The target was the endoribonuclease YoeB from Mobiluncus.

Target sequence: MRACDVGEIIFEYSPEALKDLNTWKKQHAAKQLETIKIIQEEIVATWPETKGNYSSEDLKYELSGCVSRKIDTKNRFVYRINIEASSVYVLQCKGHYTER

Starting nanobody, numbered sequentially along the chain: QVQLVESGGGLVQTGGSLRLSCAASGRTLDIGGMGWFRQAPGKEREFVSSIFWSGGPAFYANSVKGRFTISRDNAKNTVYLQMNSLKAEDTAVYYCAAQDISRINPYRPEYYDYWGQGTQVTVSS

The predicted pose of the binder on its target:
């Protein structure tokens, strides 16, 4: 049963993204963790949009199909969506991807 | 590493109200969302309501929309379930649950890693 039209959207993290996340958990990095929560909540709320009025950027080349959201000046939340599976795969939480 | 403690269950007449509370402690920065599930005798555990930890949308089962309201008090790491216009069908053990930031699905119990002990709600006619 659903409270809105949003389906059963799931988030899964790559091994690299989990390592990033776990580093922040150990450091009690509340600001970065809360920002990630807000980003994930926005992704669910606007499903399946990957562009909008929020800080998002489609990536190109070897990261084609991925979206970047700003966590802070140094760190980006990089993910891709699979609409058919209603899933979000998070590739990275720390660092800033530079497109080639 | 997260503990959840429910309170507020009890016996109430049809049409009455109850407010459930669930206090989270421990590594609460790990929590991405919290919710309520219920299980009546002989039935499977079912979704009731959930809410994102940082102010995102709230979700409700169709059977409780308009009667139940979920809310949170992040300063106390607590979520509440206000249950109004209670019916006999609402009789169940109510479980508070929390899900890790890295694994999110607001509706499915298998995506909730932390569970309370449950609190009995009994609605008598």
């Amino acid at each position: 049963m659903r409270a809105c039209d949003v389906g059963e959207i799931i988030f899964e993290y790559s091994p690299e993204a989990l390592k990033d996340l776990n580093t922040w958990k150990k450091q009690h990095a509340a600001k970065q963790l809360e920002t990630i929560k807000i980003i994930q909540e926005e992704i669910v709320a606007t499903w399946p949009e990957t562009k909008g009025n929020y800080s998002s950027e489609d990536l190109k080349y070897e990261l084609s199909g991925c979206v970047s959201r700003k966590i802070d000046t140094k760190n980006r939340f990089v993910y891709r969506i699979n609409i058919e599976a209603s899933s979000v795969y998070v590739l990275q939480c720390k660092g800033h991807y530079t497109e080639r | 590493q997260v503990q959840l403690v429910e309170s507020g269950g009890g016996l109430v007449q049809t049409g009455g109200s109850l407010r459930l509370s669930c206090a989270a402690s421990g590594r609460t920065l790990d929590i991405g969302g919290m919710g309520w599930f219920r299980q009546a005798p002989g039935k499977e555990r079912e979704f009731v309501s959930s809410i994102f930890w940082s102010g995102g949308p709230a979700f409700y089962a169709n059977s409780v929309k308009g009667r139940f309201t979920i809310s949170r008090d992040n300063a106390k790491n607590t979520v509440y379930l206000q249950m109004n216009s209670l019916k006999a069908e609402d009789t169940a053990v109510y479980y508070c649950a929390a899900q890790d930031i890295s694994r999110i699905n607001p509706y499915r119990p298998e995506y909730y890693d932390y569970w309370g002990q449950g609190t009995q709600v009994t609605v008598s006619s």

All structures were computer models, and the effects on binding were predicted from them rather than measured.

## Mutant 1

Changing Ile101 to Leu in the binder's CDR3 was predicted to boost binding. Like isoleucine, leucine rested against target Leu21, Ile36 and Lys37 and made a backbone hydrogen bond with Gln40. Binder Tyr111 gained a hydrogen bond to target Glu12. Leucine's different branching may have fitted this largely nonpolar patch better, and the mutant became the current lead.

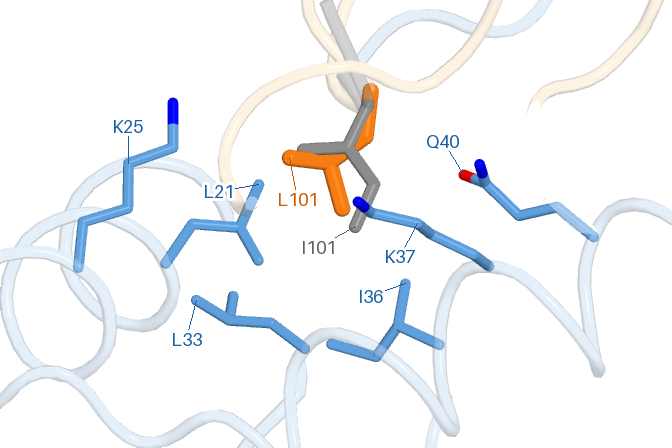
Ile101 to Leu near target Leu21, Ile36, Lys37 and Gln40, with the old side chain gray, the new one orange and target residues blue. Throughout, dashed lines are the polar contacts of just the one model drawn; the description keeps to bonds found in a majority of the models.

## Mutant 2

With Leu29 to Ile in CDR1, plus Ser102 to Thr and Tyr107 to Leu in CDR3, the modelled interface deteriorated sharply. Ile29 added a contact with target Leu33 and Leu107 stayed against target Gly7, but Thr102 left target Tyr13 for Leu18 and Leu21. Binder Leu101 lost target Ile36, and the Tyr111 hydrogen bond disappeared. CDR3 may have been unsettled, though no substitution could be singled out.

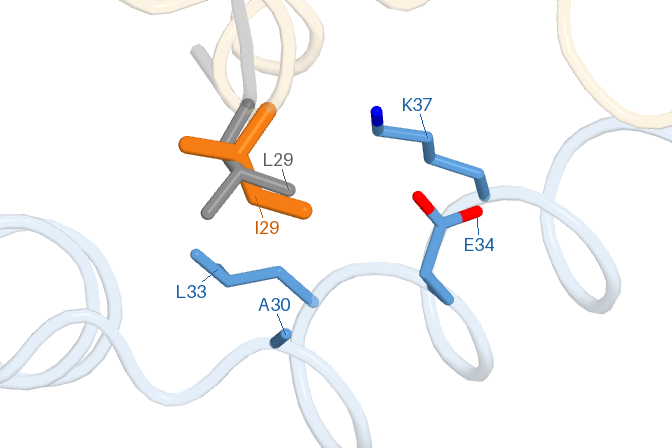
Leu29 to Ile beside target Ala30, Leu33, Glu34 and Lys37.

## Mutant 3

Ser54 to Asp in CDR2 had a strongly negative predicted effect. Serine had hydrogen-bonded to target Glu41, whereas aspartate found no stable partner and the binder adopted a different pose. Repulsion from the helix carrying target Glu34 and Glu41 was a likely cause.

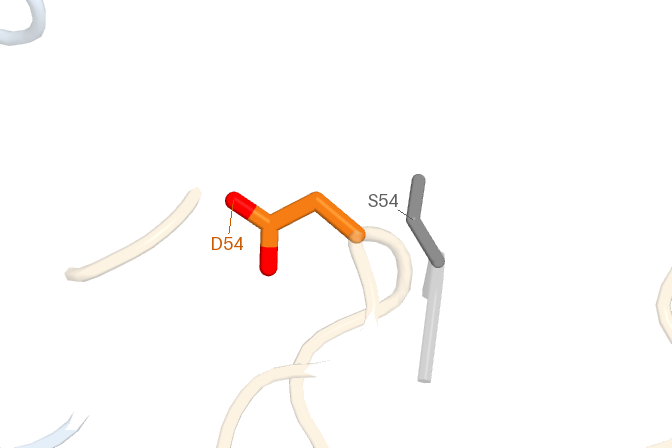
Ser54 to Asp, with the old binder laid onto the new pose and no target residue close enough to draw.

## Mutant 4

Ile31 to Leu in CDR1 was predicted to weaken binding. The backbone hydrogen bond with target Lys37 survived, but binder Leu101 lost contact with target Ile36. Isoleucine may therefore have acted indirectly, by supporting the neighbouring loop.

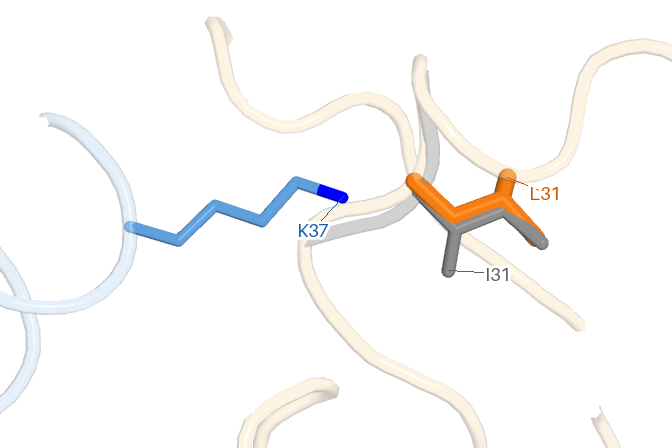
Ile31 to Leu beside target Lys37.

## Mutant 5

After Asp100 to Lys in CDR3, the modelled interaction became much weaker. Aspartate had formed a salt bridge with target Lys25, and the mutant could not be placed reliably on the target. Reversing the charge probably turned that attraction into repulsion.

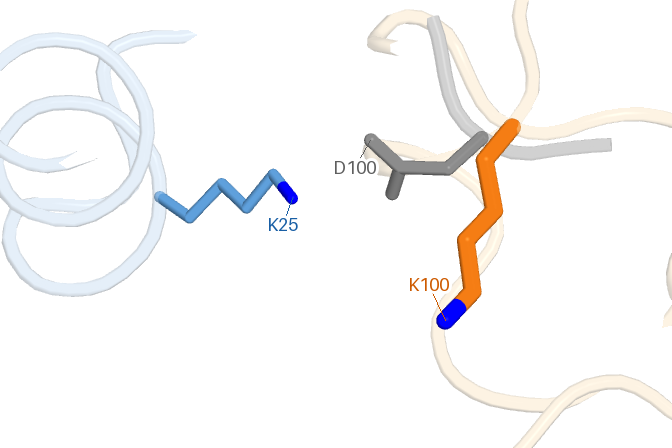
Asp100 to Lys beside target Lys25.

## Mutant 6

Ile104 to Leu in CDR3 was predicted to diminish binding. Both residues lay against Phe11 on a target strand and shared a backbone-to-backbone hydrogen bond with it, so the contacts did not explain the loss. The current lead kept isoleucine.

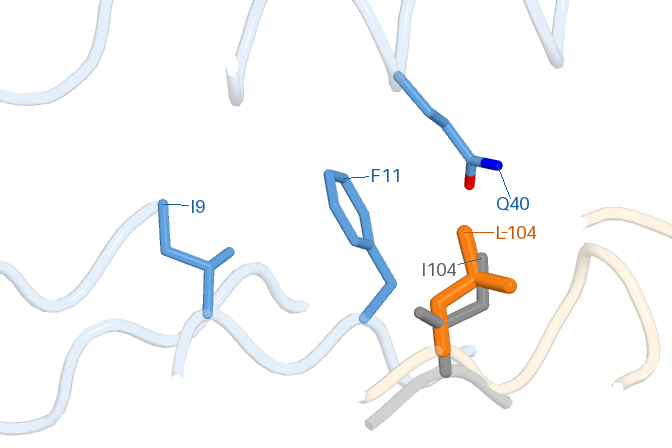
Ile104 to Leu near target Ile9, Phe11 and Gln40.

## Mutant 7

Phe59 to Gln in CDR2, combined with Asp100 to Glu and Ser102 to His in CDR3, was predicted to weaken binding greatly. The original residues had met target Gly7, Lys25 and Tyr13, respectively, but no dependable binding position emerged for the mutant. Glutamate's extra length, histidine's bulk or the loss of the phenyl ring could each have contributed.

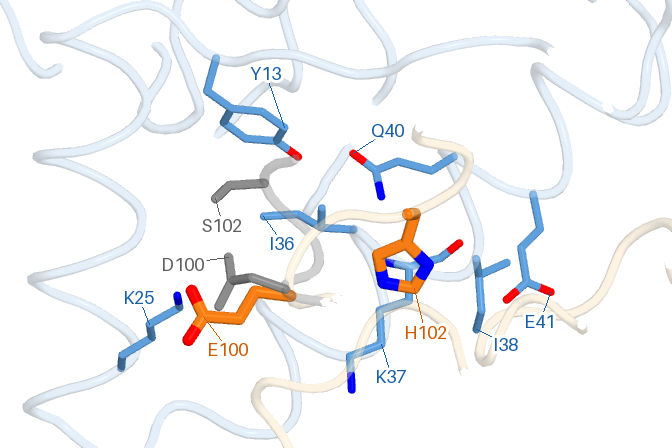
Ser102 to His and Asp100 to Glu, laid onto the earlier pose, near target Tyr13, Lys25, Lys37 and Gln40.

## Mutant 8

The modelled interface deteriorated markedly with Leu29 to Trp, Phe52 to Trp and Leu101 to Tyr, one in each CDR. Leu29 had touched target Ala30 and Glu34, Phe52 had covered target Glu41 and Val44, and Leu101 had occupied the patch around target Ile36. The mutant's placement was uncertain, perhaps because larger aromatic rings crowded one or more of these sites.

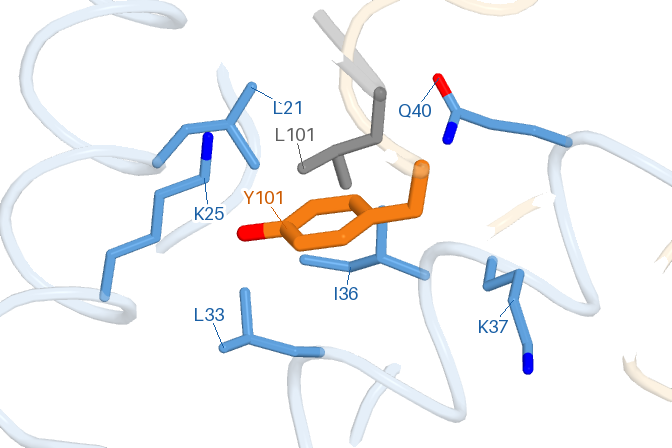
Leu101 to Tyr near target Leu21, Ile36, Lys37 and Gln40.

## Mutant 9

For Ile31 to Val in CDR1, with Arg103 to Leu and Ile104 to Ser in CDR3, the predicted effect was strongly negative. The pose changed, and Val31 no longer held target Lys37. Leu103 took over the backbone pairing with target Phe11 and also reached Gln40 and Glu41, while Ser104 only grazed target Phe11 and Tyr13. Moving the hydrophobic side chain along the loop may have pulled CDR3 out of register.

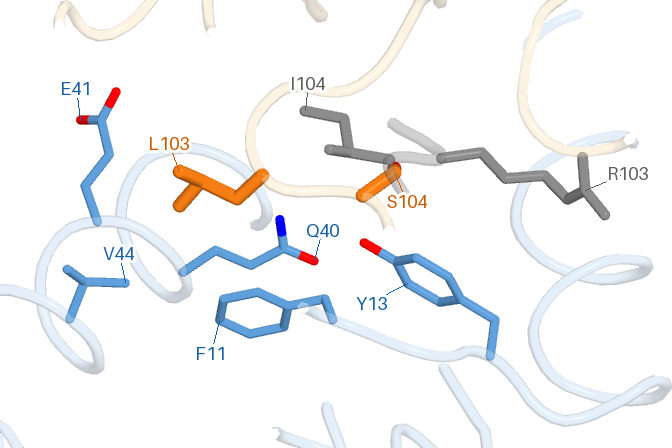
Arg103 to Leu and Ile104 to Ser, with the old binder laid onto the new pose, near target Phe11, Tyr13, Gln40 and Glu41.

## Mutant 10

Gly55 to Leu and Pro57 to Leu in CDR2, together with Asn105 to Arg in CDR3, were predicted to strengthen binding. Glycine had only brushed target Glu41, whereas Leu55 leaned on it and on Ile38 and formed a backbone hydrogen bond with Glu41. Leu57 extended proline's contact with target Val44 to Ala45. Arg105 stayed against target Ile10 and added a salt bridge with Glu8.

Nearby, binder Pro106 reached target Gly7 and binder Tyr107 hydrogen-bonded to target Asp5, although Tyr111 lost its bond to target Glu12. Charge pairing and added nonpolar contact were both plausible contributors. All three substitutions entered the current lead.

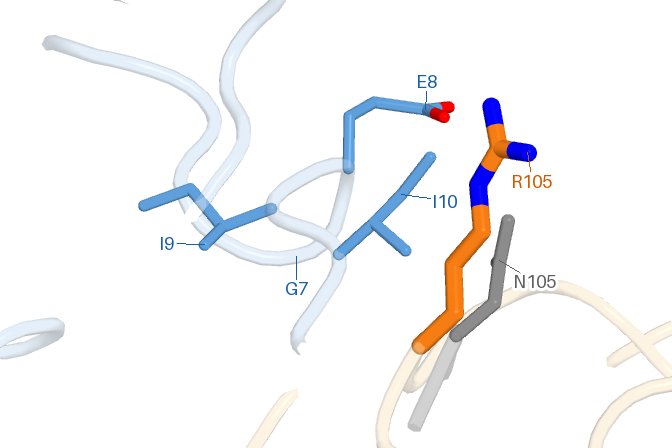
Asn105 to Arg near target Gly7, Glu8, Ile9 and Ile10.

## Mutant 11

When Ile104 to Leu was tried on this new background, the modelled interface improved. Leucine gave up the backbone pairing with target Phe11 but stayed against that residue and also reached Gln40. Binder Ser54 gained contact with target Lys37. Since the same substitution had been unfavorable in mutant 6, the intervening changes, perhaps the adjacent Arg105, appeared to have altered what fitted here. This mutant became the current lead.

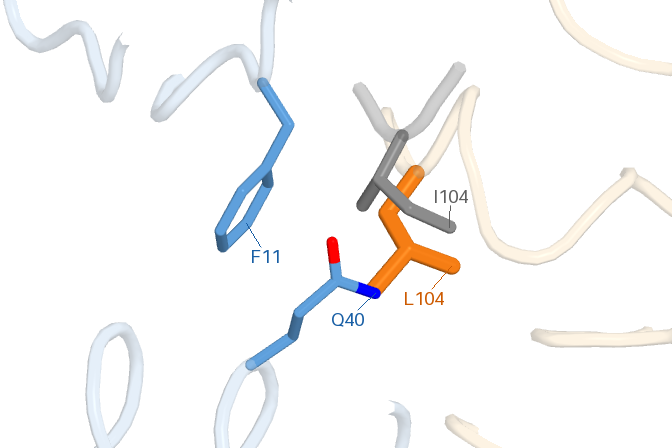
Ile104 to Leu beside target Phe11 and Gln40.

## Mutant 12

Leu29 to Phe in CDR1, with Ser54 to Pro and Leu55 to His in CDR2, was predicted to diminish binding severely. No reliable complex was obtained. Leu29 had sat against target His28 and Ala30, Ser54 had hydrogen-bonded to target Glu34 and Glu41, and Leu55 had covered target Ile38. Proline lacks serine's hydroxyl and backbone NH, making it a plausible cause, though the new rings at 29 and 55 could also have interfered.

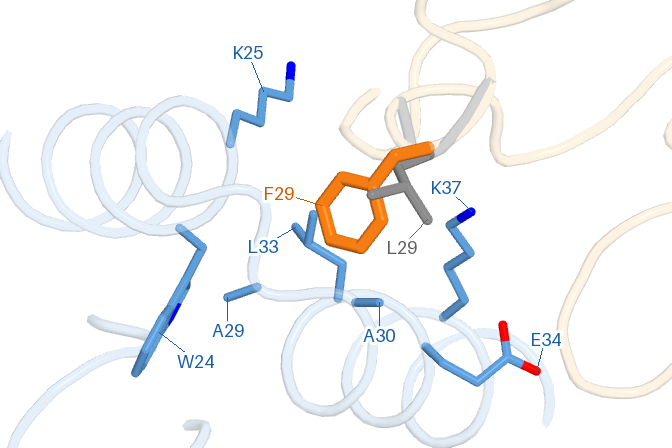
Leu29 to Phe, laid onto the earlier pose, near target Ala30, Leu33, Glu34 and Lys37.

## Mutant 13

Leu55 to Ala in CDR2 left predicted binding essentially unchanged. Alanine lost target Ile38 but kept the contact and backbone hydrogen bond with Glu41. The long side chain thus seemed to contribute little, although the current lead retained it.

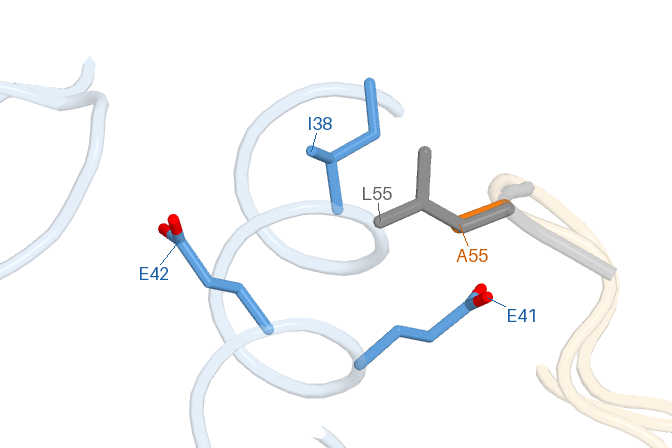
Leu55 to Ala near target Ile38, Glu41 and Glu42.

## Mutant 14

With Leu29 to Gly in CDR1, the modelled interaction was about as strong as before. Contacts with target His28 and Ala30 vanished, as did that between binder Ser54 and target Lys37, yet position 29 kept its backbone hydrogen bond with Lys37. The backbone apparently mattered more than the side chain. Glycine was not adopted.

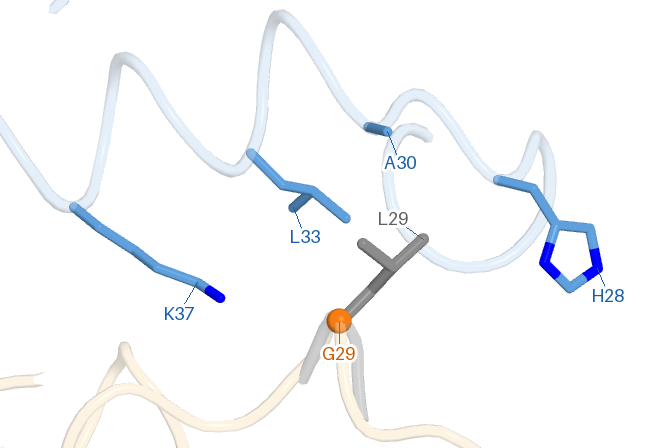
Leu29 to Gly near target His28, Ala30, Leu33 and Lys37.

## Mutant 15

Ser54 to Phe in CDR2, plus Leu104 to Asn and Tyr107 to Phe in CDR3, made the modelled interaction far weaker. The mutant had no well-defined position on the target. The substitutions removed the hydroxyls that had bonded to target Glu34 and Asp5 and put a polar group where leucine had met target Phe11. Any of these changes could have been costly.

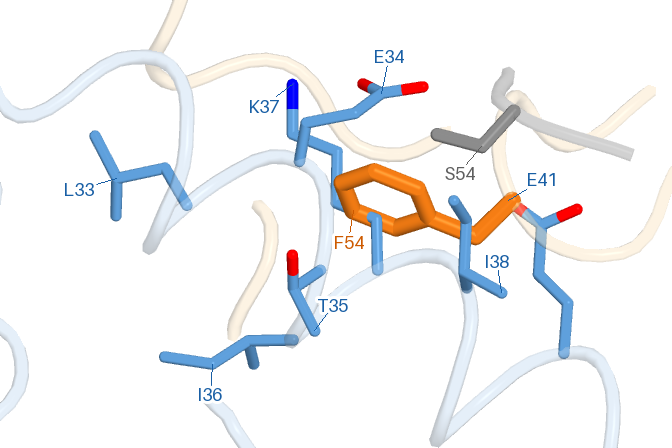
Ser54 to Phe, laid onto the earlier pose, near target Glu34, Lys37, Ile38 and Glu41.

## Mutant 16

The predicted effect of Ser54 to Ile and Leu55 to Val in CDR2, with Leu101 to Ile in CDR3, was heavily negative. Again the binder could not be docked with confidence. Position 101 had reverted to a less favored residue, and branched nonpolar side chains now occupied the loop that had hydrogen-bonded to target Glu34 and Glu41. Every mutant lacking Ser54 had fared badly, although only aspartate was tested alone.

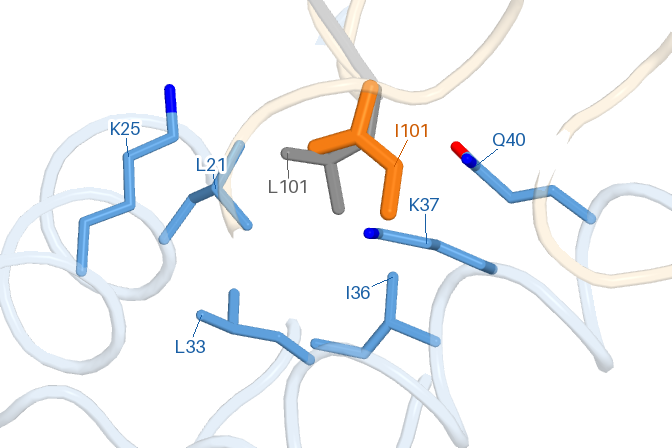
Leu101 to Ile, laid onto the earlier pose, near target Leu21, Ile36, Lys37 and Gln40.

## Mutant 17

Leu29 to Ile in CDR1 had a neutral predicted effect and was not retained. Isoleucine traded target His28 for Leu33 while keeping Ala30 and the backbone hydrogen bond with Lys37, and binder Leu57 picked up target Val44. This tolerance suggested that the loss in mutant 2 came from its CDR3 substitutions, although the backgrounds differed.

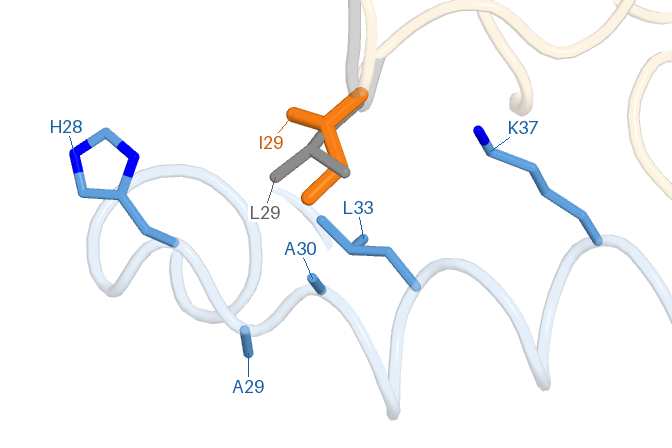
Leu29 to Ile near target His28, Ala30, Leu33 and Lys37.

## Final design and target preferences

The best design was mutant 11, which carried Gly55 to Leu, Pro57 to Leu, Ile101 to Leu, Ile104 to Leu and Asn105 to Arg. Its interface was modelled with confidence, and it was predicted to bind far better than the starting nanobody.

Final sequence: QVQLVESGGGLVQTGGSLRLSCAASGRTLDIGGMGWFRQAPGKEREFVSSIFWSLGLAFYANSVKGRFTISRDNAKNTVYLQMNSLKAEDTAVYYCAAQDLSRLRPYRPEYYDYWGQGTQVTVSS

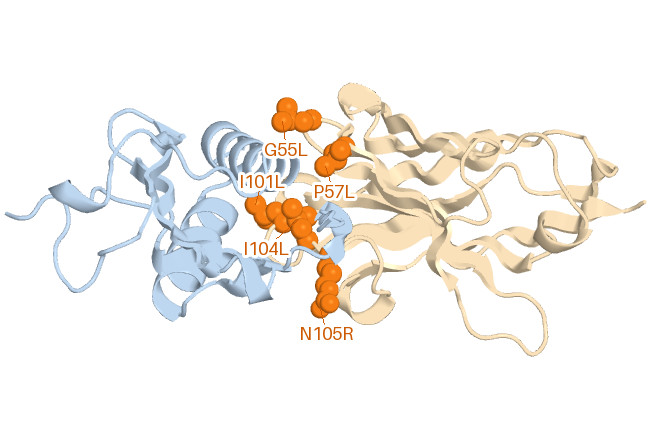
The final complex, with the target pale blue, the binder pale orange and side chains that differ from the start as orange spheres.

The predictions favored a CDR3 that combined matched charges with medium-sized hydrophobic side chains. Binder Asp100 paired with target Lys25, and Leu101 fitted against target Leu21, Ile36 and Lys37. At target Phe11, position 104 took an aliphatic residue, with leucine preferred only after the changes at 55, 57 and 105. Binder Arg105 and Tyr107 complemented target Glu8 and Asp5, though neither was tested alone. In CDR2, small, uncharged Ser54 suited target Glu34 and Glu41, while Phe52 lay over target Val44. Binder Ile31 was preferred to leucine, whereas positions 29 and 55 tolerated smaller residues that kept their backbone hydrogen bonds.

The clearest changes to avoid were a positive charge at binder position 100 and a negative one at 54. Larger aromatics at 29, 52 or 101, bulkier residues at 54 or 102, and polar residues at 104 were also disfavored, but only as parts of combined substitutions.